An exposed aromatic ring flanked by acidic residues poses a mixed chemical problem: a binder has to cover the hydrophobic surface without leaving nearby carboxylates and backbone groups short of partners. This site presents such a loop, alongside a largely nonpolar patch of strands and loops. The target is a glycoside hydrolase family 13 N-terminal domain-containing protein from Thermodesulfobacteriota, possibly a single domain of it, and the binder is a helical miniprotein of 76 residues. All structures and binding outcomes described here are computed, and none comes from an experiment.

Target sequence: MKFLLPLLGGLLLLAGCSTHSHGLHNGVVTLYLDVPAGRQVSLACSRDGFVPHPARREHGRWAVSLPADGPFRYFYLVDGAVYVPPCRLREKDDFGADNCVFDPGL

Starting binder: GMSLEELKKKGREILERVKEANKRGDFDEMFKLLEEFEEVMDQIIELKEKDPNMTDEELKRIQWSYITFLLKLVSQ

Predicted starting complex, target first:
Amino acid sequence: MKFLLPLLGGLLLLAGCSTHSHGLHNGVVTLYLDVPAGRQVSLACSRDGFVPHPARREHGRWAVSLPADGPFRYFYLVDGAVYVPPCRLREKDDFGADNCVFDPGL
Amino acid sequence: GMSLEELKKKGREILERVKEANKRGDFDEMFKLLEEFEEVMDQIIELKEKDPNMTDEELKRIQWSYITFLLKLVSQ
Repeated sequence: MKFLLPLLGGLLLLAGCSTHSHGLHNGVVTLYLDVPAGRQVSLACSRDGFVPHPARREHGRWAVSLPADGPFRYFYLVDGAVYVPPCRLREKDDFGADNCVFDPGL
Repeated sequence: GMSLEELKKKGREILERVKEANKRGDFDEMFKLLEEFEEVMDQIIELKEKDPNMTDEELKRIQWSYITFLLKLVSQ
């Protein structure tokens, strides 16, 4: 990796586009994060008490697949630091933390 | 006793002080404040036992909020 600016610039360039997205298939939601390769990316979500799960690399994006049978809250860990992407549905919890929300009924 | 909303407000105020103590490296004060917060959580649990209209889902959401706070605190 010769340039740190492209990594930061990649995140900034996608701020108006989806740097985070999801796909639904056969009752499974796959969450995608557009962060460069070579980072340690994990997902933490409310389904299991926010235990970090390593993301897989898939077609130039990070991916985590979860059951889509109910709503959950989530955020990412990128190199050990919390990252809440510009997801469409966000919620502050009772003690002020921001989370992304997945809701299959929306 | 205190209402659920009053207990949540008290909890938020304590956790803001936890963040400030953590930022300045005052870990003795930080752990004292976390102990105070755990007392608030105990009161919320007691309130749940006394109030038939407070749901298990509400308590879980409150507990998730604390877990999320701790994860963000240690990852920053």

In the starting model, binder residues R12, L15, F37, M41, I62, S65 and Y66 gather around target F95, while binder K8 forms a salt bridge with target D94. The binder's third helix continues across the site, placing W64 against target S46 and F50, T68 and L71 against target F75, and K72 against target V82 and A97. Each candidate is made from the baseline, the best design up to that point, and compared with it.

With I67→P, predicted binding is weaker. The isoleucine, in the third helix, only grazes target G49 and F50, and the proline variant cannot be placed reliably on the target. Proline lacks a backbone amide hydrogen and may disturb the helix in this sequence, but there are no dependable new contacts to test that idea. The starting design remains the baseline.

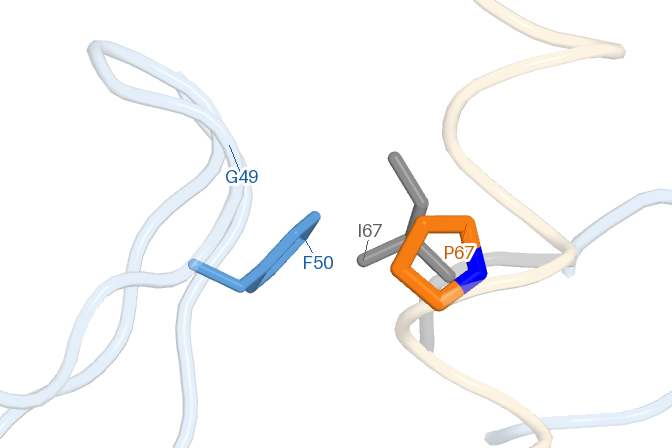
I67→P is overlaid on the earlier design's pose near target G49 and F50, with the old side chain in gray, the new one in orange and target residues in blue. In every panel, a dashed line is a polar contact in that particular model; only those that persist from model to model count as bonds in the text.

M41→W leaves computed binding about level. The methionine reaches from the second helix to target F95, whereas tryptophan finds no consistent contact with the target. This suggests that the methionine's contribution is dispensable, though the substitution offers no gain and is not kept.

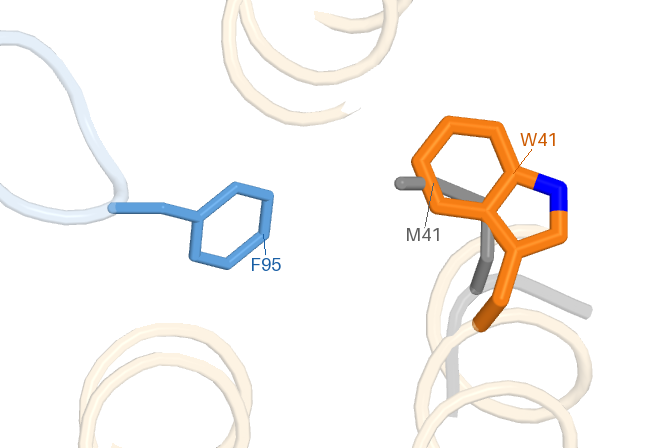
Binder M41→W is shown with target F95.

T68→A is expected to enhance affinity greatly. Threonine at this third-helix position rests on target F75, while alanine rests on target F50. Elsewhere, binder I62 gains contact with target D94, and binder K72 gains a hydrogen bond to target N99. Binder S65 gives up its packing on target D94 and its hydrogen bonds to target D93 and the F95 backbone. A plausible reading is that a small, helix-favoring side chain lets the whole helix settle differently, outweighing the lost bonds. This candidate becomes the baseline.

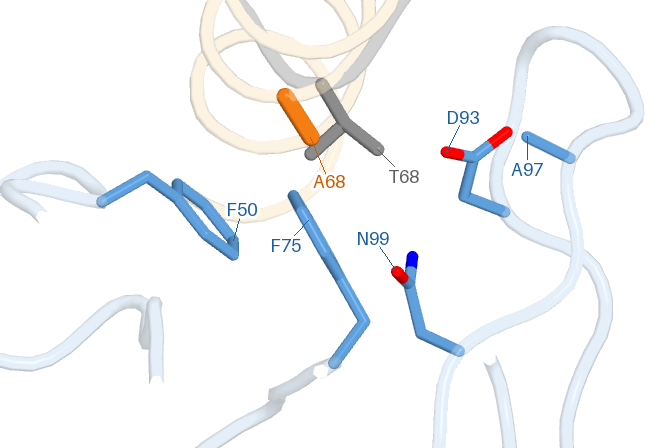
Binder T68→A is shown among target F50, F75, D93, A97 and N99.

R61→F sends computed binding sharply down. In the current baseline, this third-helix arginine lies against target R73, despite their like charges, and forms a salt bridge with target D94. Phenylalanine keeps the R73 contact but cannot make the bridge, and target D94 also loses its contact with binder I62 and its backbone hydrogen bond with binder S65. New contacts from binder K72 and S75 farther along the site apparently do not compensate for a looser hold on the acidic loop. R61 stays.

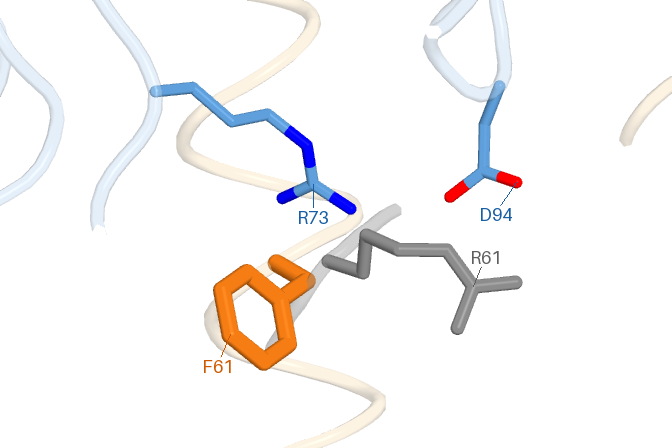
Binder R61→F appears beside target R73 and D94.

M41→W, now made alongside A68, again has little effect on predicted binding. Position 41 loses its contact with target F95 as before, and this time binder S65 regains packing on target D94. The position appears tolerant in both backgrounds, and the baseline keeps methionine.

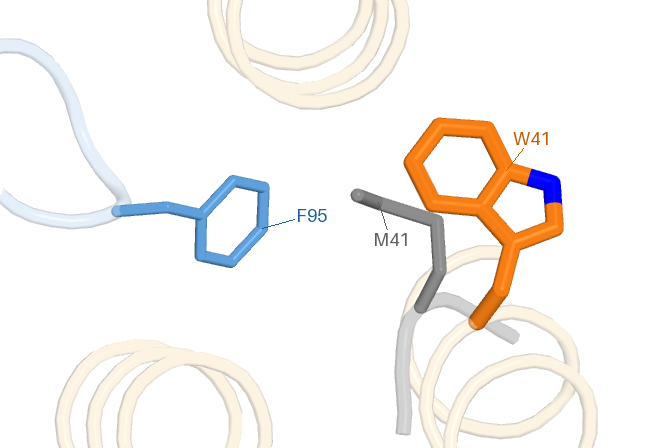
M41→W in the A68 binder is shown with target F95.

Y66→G is expected to hurt. In this baseline the third-helix tyrosine makes only marginal contact with target F95, as does the glycine, so the contacts do not explain the drop. Glycine may make the helix more flexible or remove packing within the binder. The tyrosine is retained.

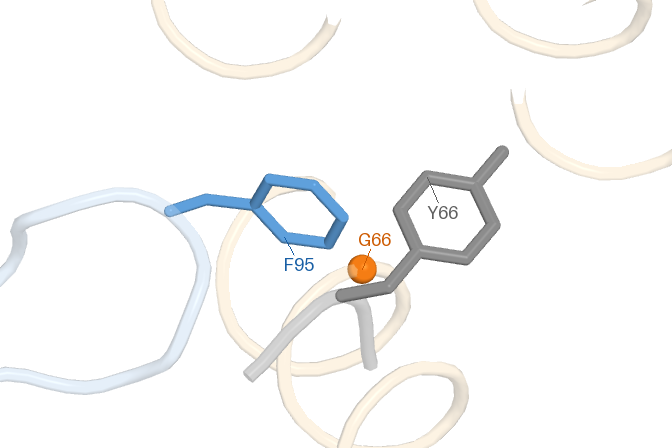
Binder Y66→G is drawn next to target F95.

The I67→K candidate is more likely to bind, by the model. Where isoleucine only skims target G49, lysine packs against it. Binder L71 also reaches target P52 and binder S65 packs on target D94, although binder M41 loses touch with target F95. Lysine forms no salt bridge here, so the benefit may come from how the helix sits rather than from charge. K67 joins A68 in the baseline.

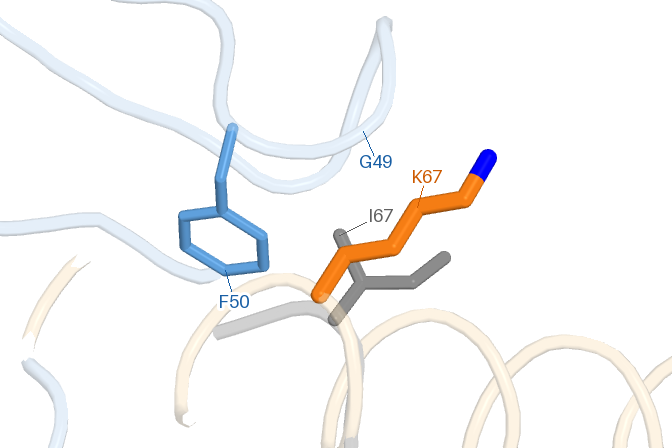
Binder I67→K is shown with target G49 and F50.

S65→R makes predicted binding much weaker. The serine sits against target D93, D94 and F95 and forms a hydrogen bond with the D94 backbone, while the arginine variant yields no trustworthy bound arrangement. A positive charge might seem suited to the aspartates, but arginine is probably too large for this close approach. The baseline is unchanged.

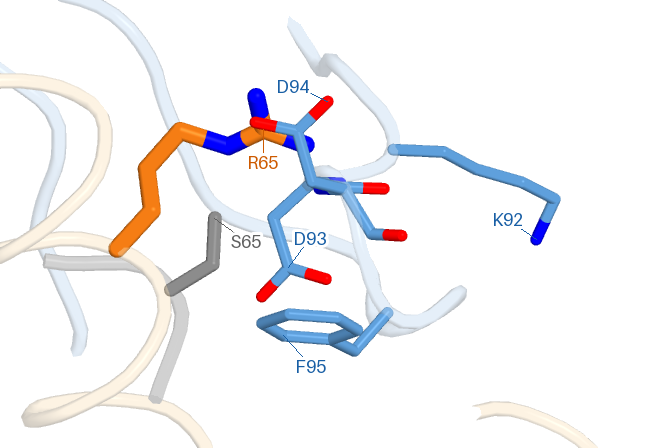
Binder S65→R is overlaid on the earlier design's pose beside target K92, D93, D94 and F95.

With S65→Q, computed binding goes up. Glutamine preserves the packing on target D93, D94 and F95 and the hydrogen bond to the D94 backbone, and it adds a hydrogen bond to the D94 side chain. Binder R12 and I62 no longer pack against that aspartate. The neutral amide seems to have the reach to engage the carboxylate while still fitting against the loop. Q65 is carried forward with K67 and A68.

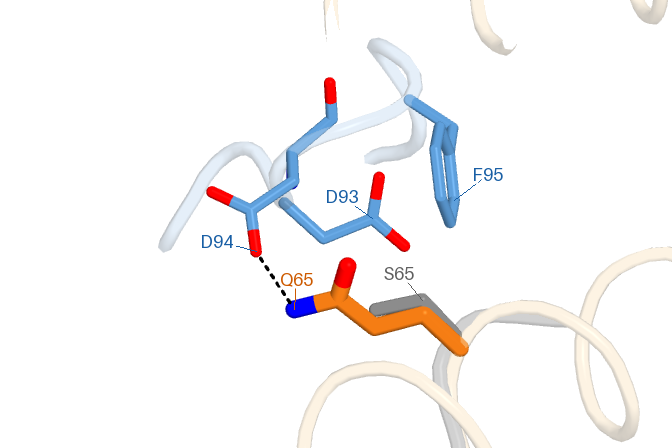
Binder S65→Q is shown against target D93, D94 and F95.

L71→I is expected to reduce affinity. Leucine, late in the third helix, spans the hydrophobic patch formed by target F50, P52, F75 and L77, but isoleucine touches only F75. Because the two side chains are isomers, shape is the likely cause: branching next to the backbone puts less bulk at the tip, where the patch lies. Leucine stays.

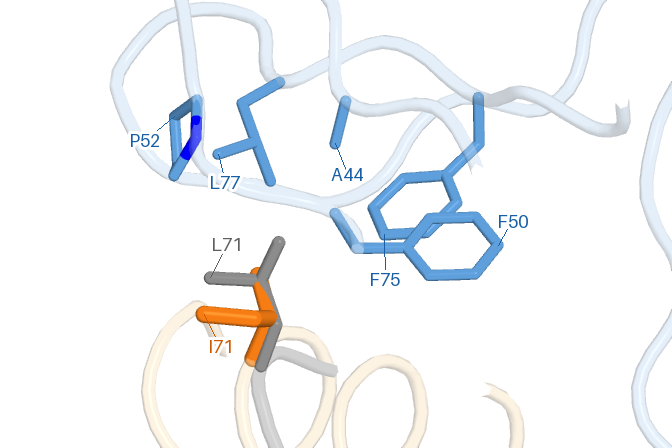
Binder L71→I is shown among target A44, F50, P52, F75 and L77.

K67→P produces no appreciable change in predicted binding. Packing on target G49 fades to a light touch, while binder M41 recovers its contact with target F95. Proline was unfavorable here in the starting design, so its effect appears to depend on the surrounding sequence, and the contacts do not show why. The result also argues against a need for positive charge at this position. The baseline keeps K67.

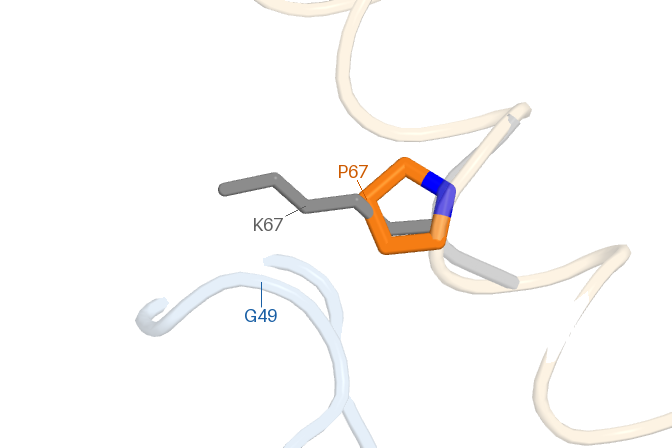
Binder K67→P appears next to target G49.

Q65→N brings a large fall in computed binding. Asparagine still packs on target D93 and F95 and still bonds to the D94 side chain, but it loses both the packing on D94 and the hydrogen bond to its backbone. Serine and glutamine each make those interactions, which suggests that the geometry of this contact matters more than simply having an amide or a particular size. Q65 is retained.

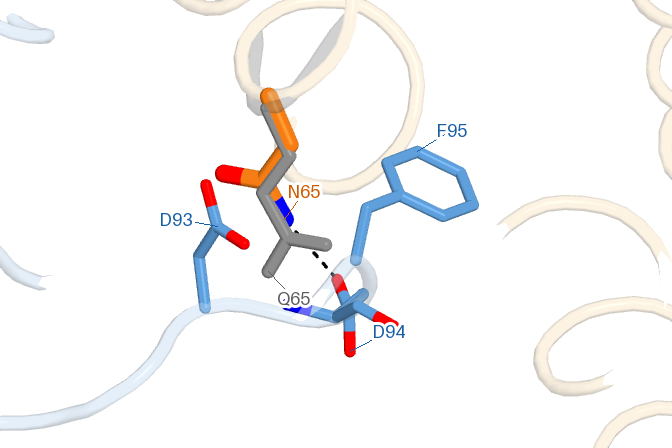
Binder Q65→N is drawn with target D93, D94 and F95.

The S75→M candidate is less likely to bind, by the model. The serine, in the tail beyond the third helix, lies at the fringe of target L77, G80 and V82. Methionine packs against target L77 and G80, but binder L71 loses its own contact with L77. The longer side chain may be competing with a better-placed neighbor, and it is not adopted.

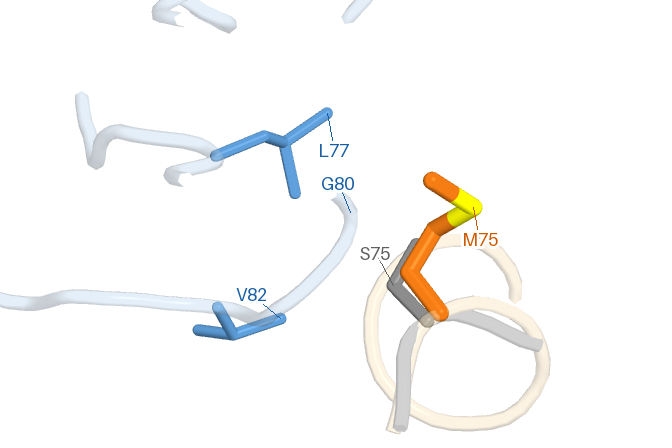
Binder S75→M is shown near target L77, G80 and V82.

R61→K is expected neither to help nor to hurt. The arginine in this baseline no longer bridges to target D94, and both side chains sit near the like charge of target R73. Lysine adds a salt bridge to target E91, and binder W64 picks up contact with target R47. These additions bring no clear gain, perhaps because a surface salt bridge competes with water. Arginine remains.

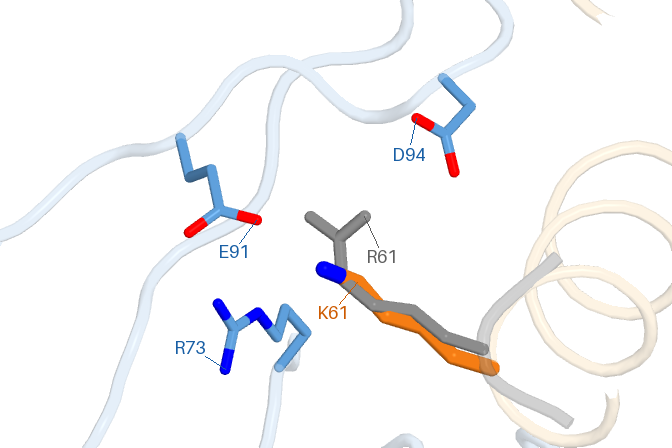
Binder R61→K is shown with target R73, E91 and D94.

With F37→W, predicted binding is far weaker. Either ring reaches from the second helix to target F95, so the contacts leave this result unexplained. The larger indole may crowd the binder's helices where they close around the target ring. The baseline keeps phenylalanine.

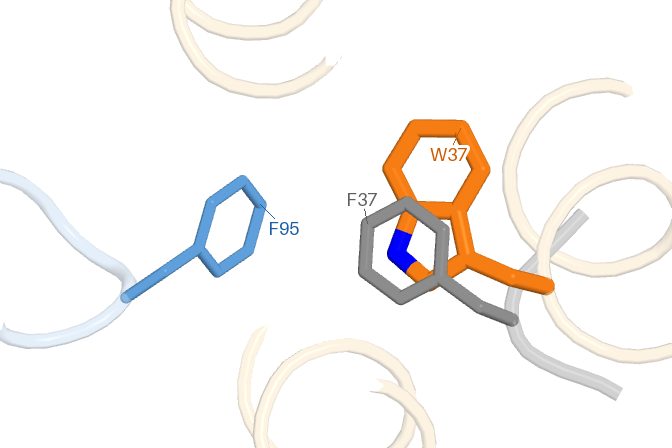
Binder F37→W appears beside target F95.

K8→R is expected to reduce affinity severely. The first-helix lysine packs on target D94 and forms a salt bridge with it, whereas arginine only brushes target D94 and F95. Binder I62 also loses its contact with F95. Since the charge is unchanged, the broad guanidinium group probably fails to fit where the compact amine does. K8 stays.

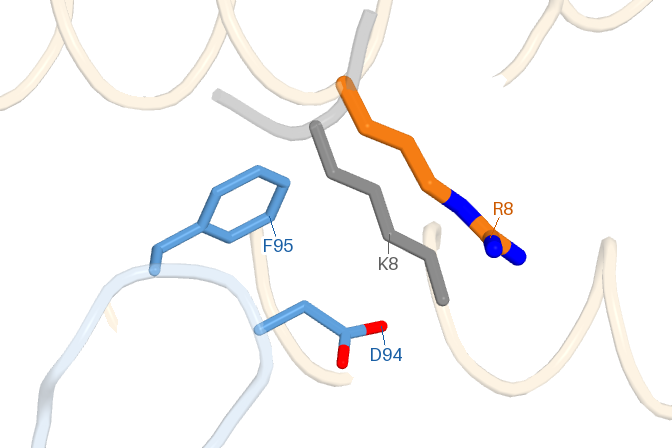
Binder K8→R is drawn with target D94 and F95.

K67→F lowers computed binding. The ring makes only glancing contact with target G49, where lysine packs. That loss cannot be the whole explanation, because proline gives up the same packing at no evident cost. Bulky hydrophobic groups may suit this edge of the interface poorly, which would also fit the gain on replacing isoleucine. The substitution is not kept.

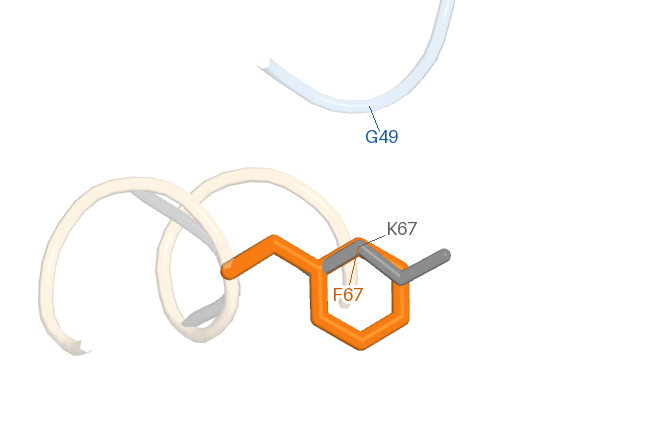
Binder K67→F is shown next to target G49.

S75→D is expected to hurt considerably. In place of serine's faint contacts, aspartate packs on target A81 and V82 and forms a hydrogen bond with the V82 backbone. Meanwhile, binder L71 loses contact with target P52 and L77. As with methionine, a closer hold by the tail seems to come at the leucine's expense, and a carboxylate beside nonpolar residues may add a desolvation cost. Serine is retained.

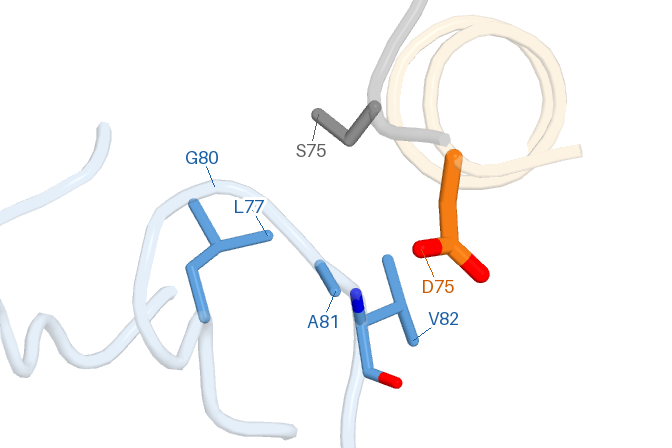
Binder S75→D is shown among target L77, G80, A81 and V82.

The best design overall is S65→Q + I67→K + T68→A. Its predicted binding is much stronger than that of the starting design, and its interface is modelled with confidence.

Final binder: GMSLEELKKKGREILERVKEANKRGDFDEMFKLLEEFEEVMDQIIELKEKDPNMTDEELKRIQWQYKAFLLKLVSQ

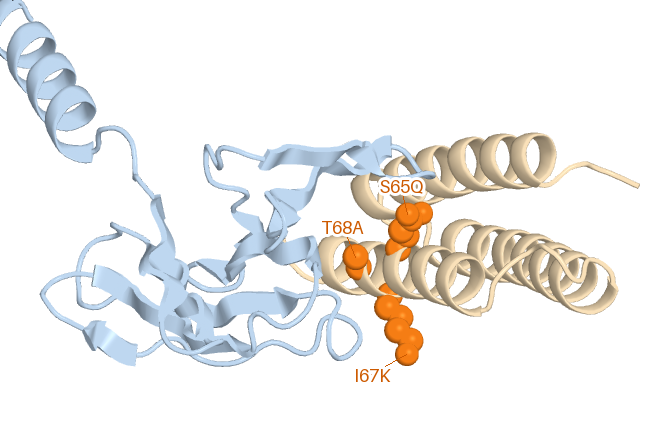
The whole final complex is shown with the target in pale blue, the binder in pale orange and the side chains that differ from the start as orange spheres.

The predictions favor a binder that encloses target F95 while giving target D94 well-placed polar partners. Binder R12, L15, F37, I62 and Q65 surround the ring, K8 supplies the salt bridge, and R12 and Q65 bond to the D94 backbone. Glutamine is the preferred residue of those tried at position 65, where it engages both backbone and carboxylate. Close chemical relatives are poor replacements in this region: the model strongly disfavors arginine at 8, tryptophan at 37 and asparagine at 65, as well as the much larger arginine at 65.

Across the nonpolar patch, the predictions favor a small alanine at binder position 68 and a leucine at 71 that can span target F50, P52, F75 and L77. Binder W64 and K72 flank these contacts, though neither is tested by substitution. Position 67 does well with lysine, 61 accepts lysine or arginine, and 41 tolerates tryptophan. The computed results argue against phenylalanine at 61 or 67, glycine at 66, isoleucine at 71, and side chains at 75 that gain their own contacts while drawing L71 off its patch.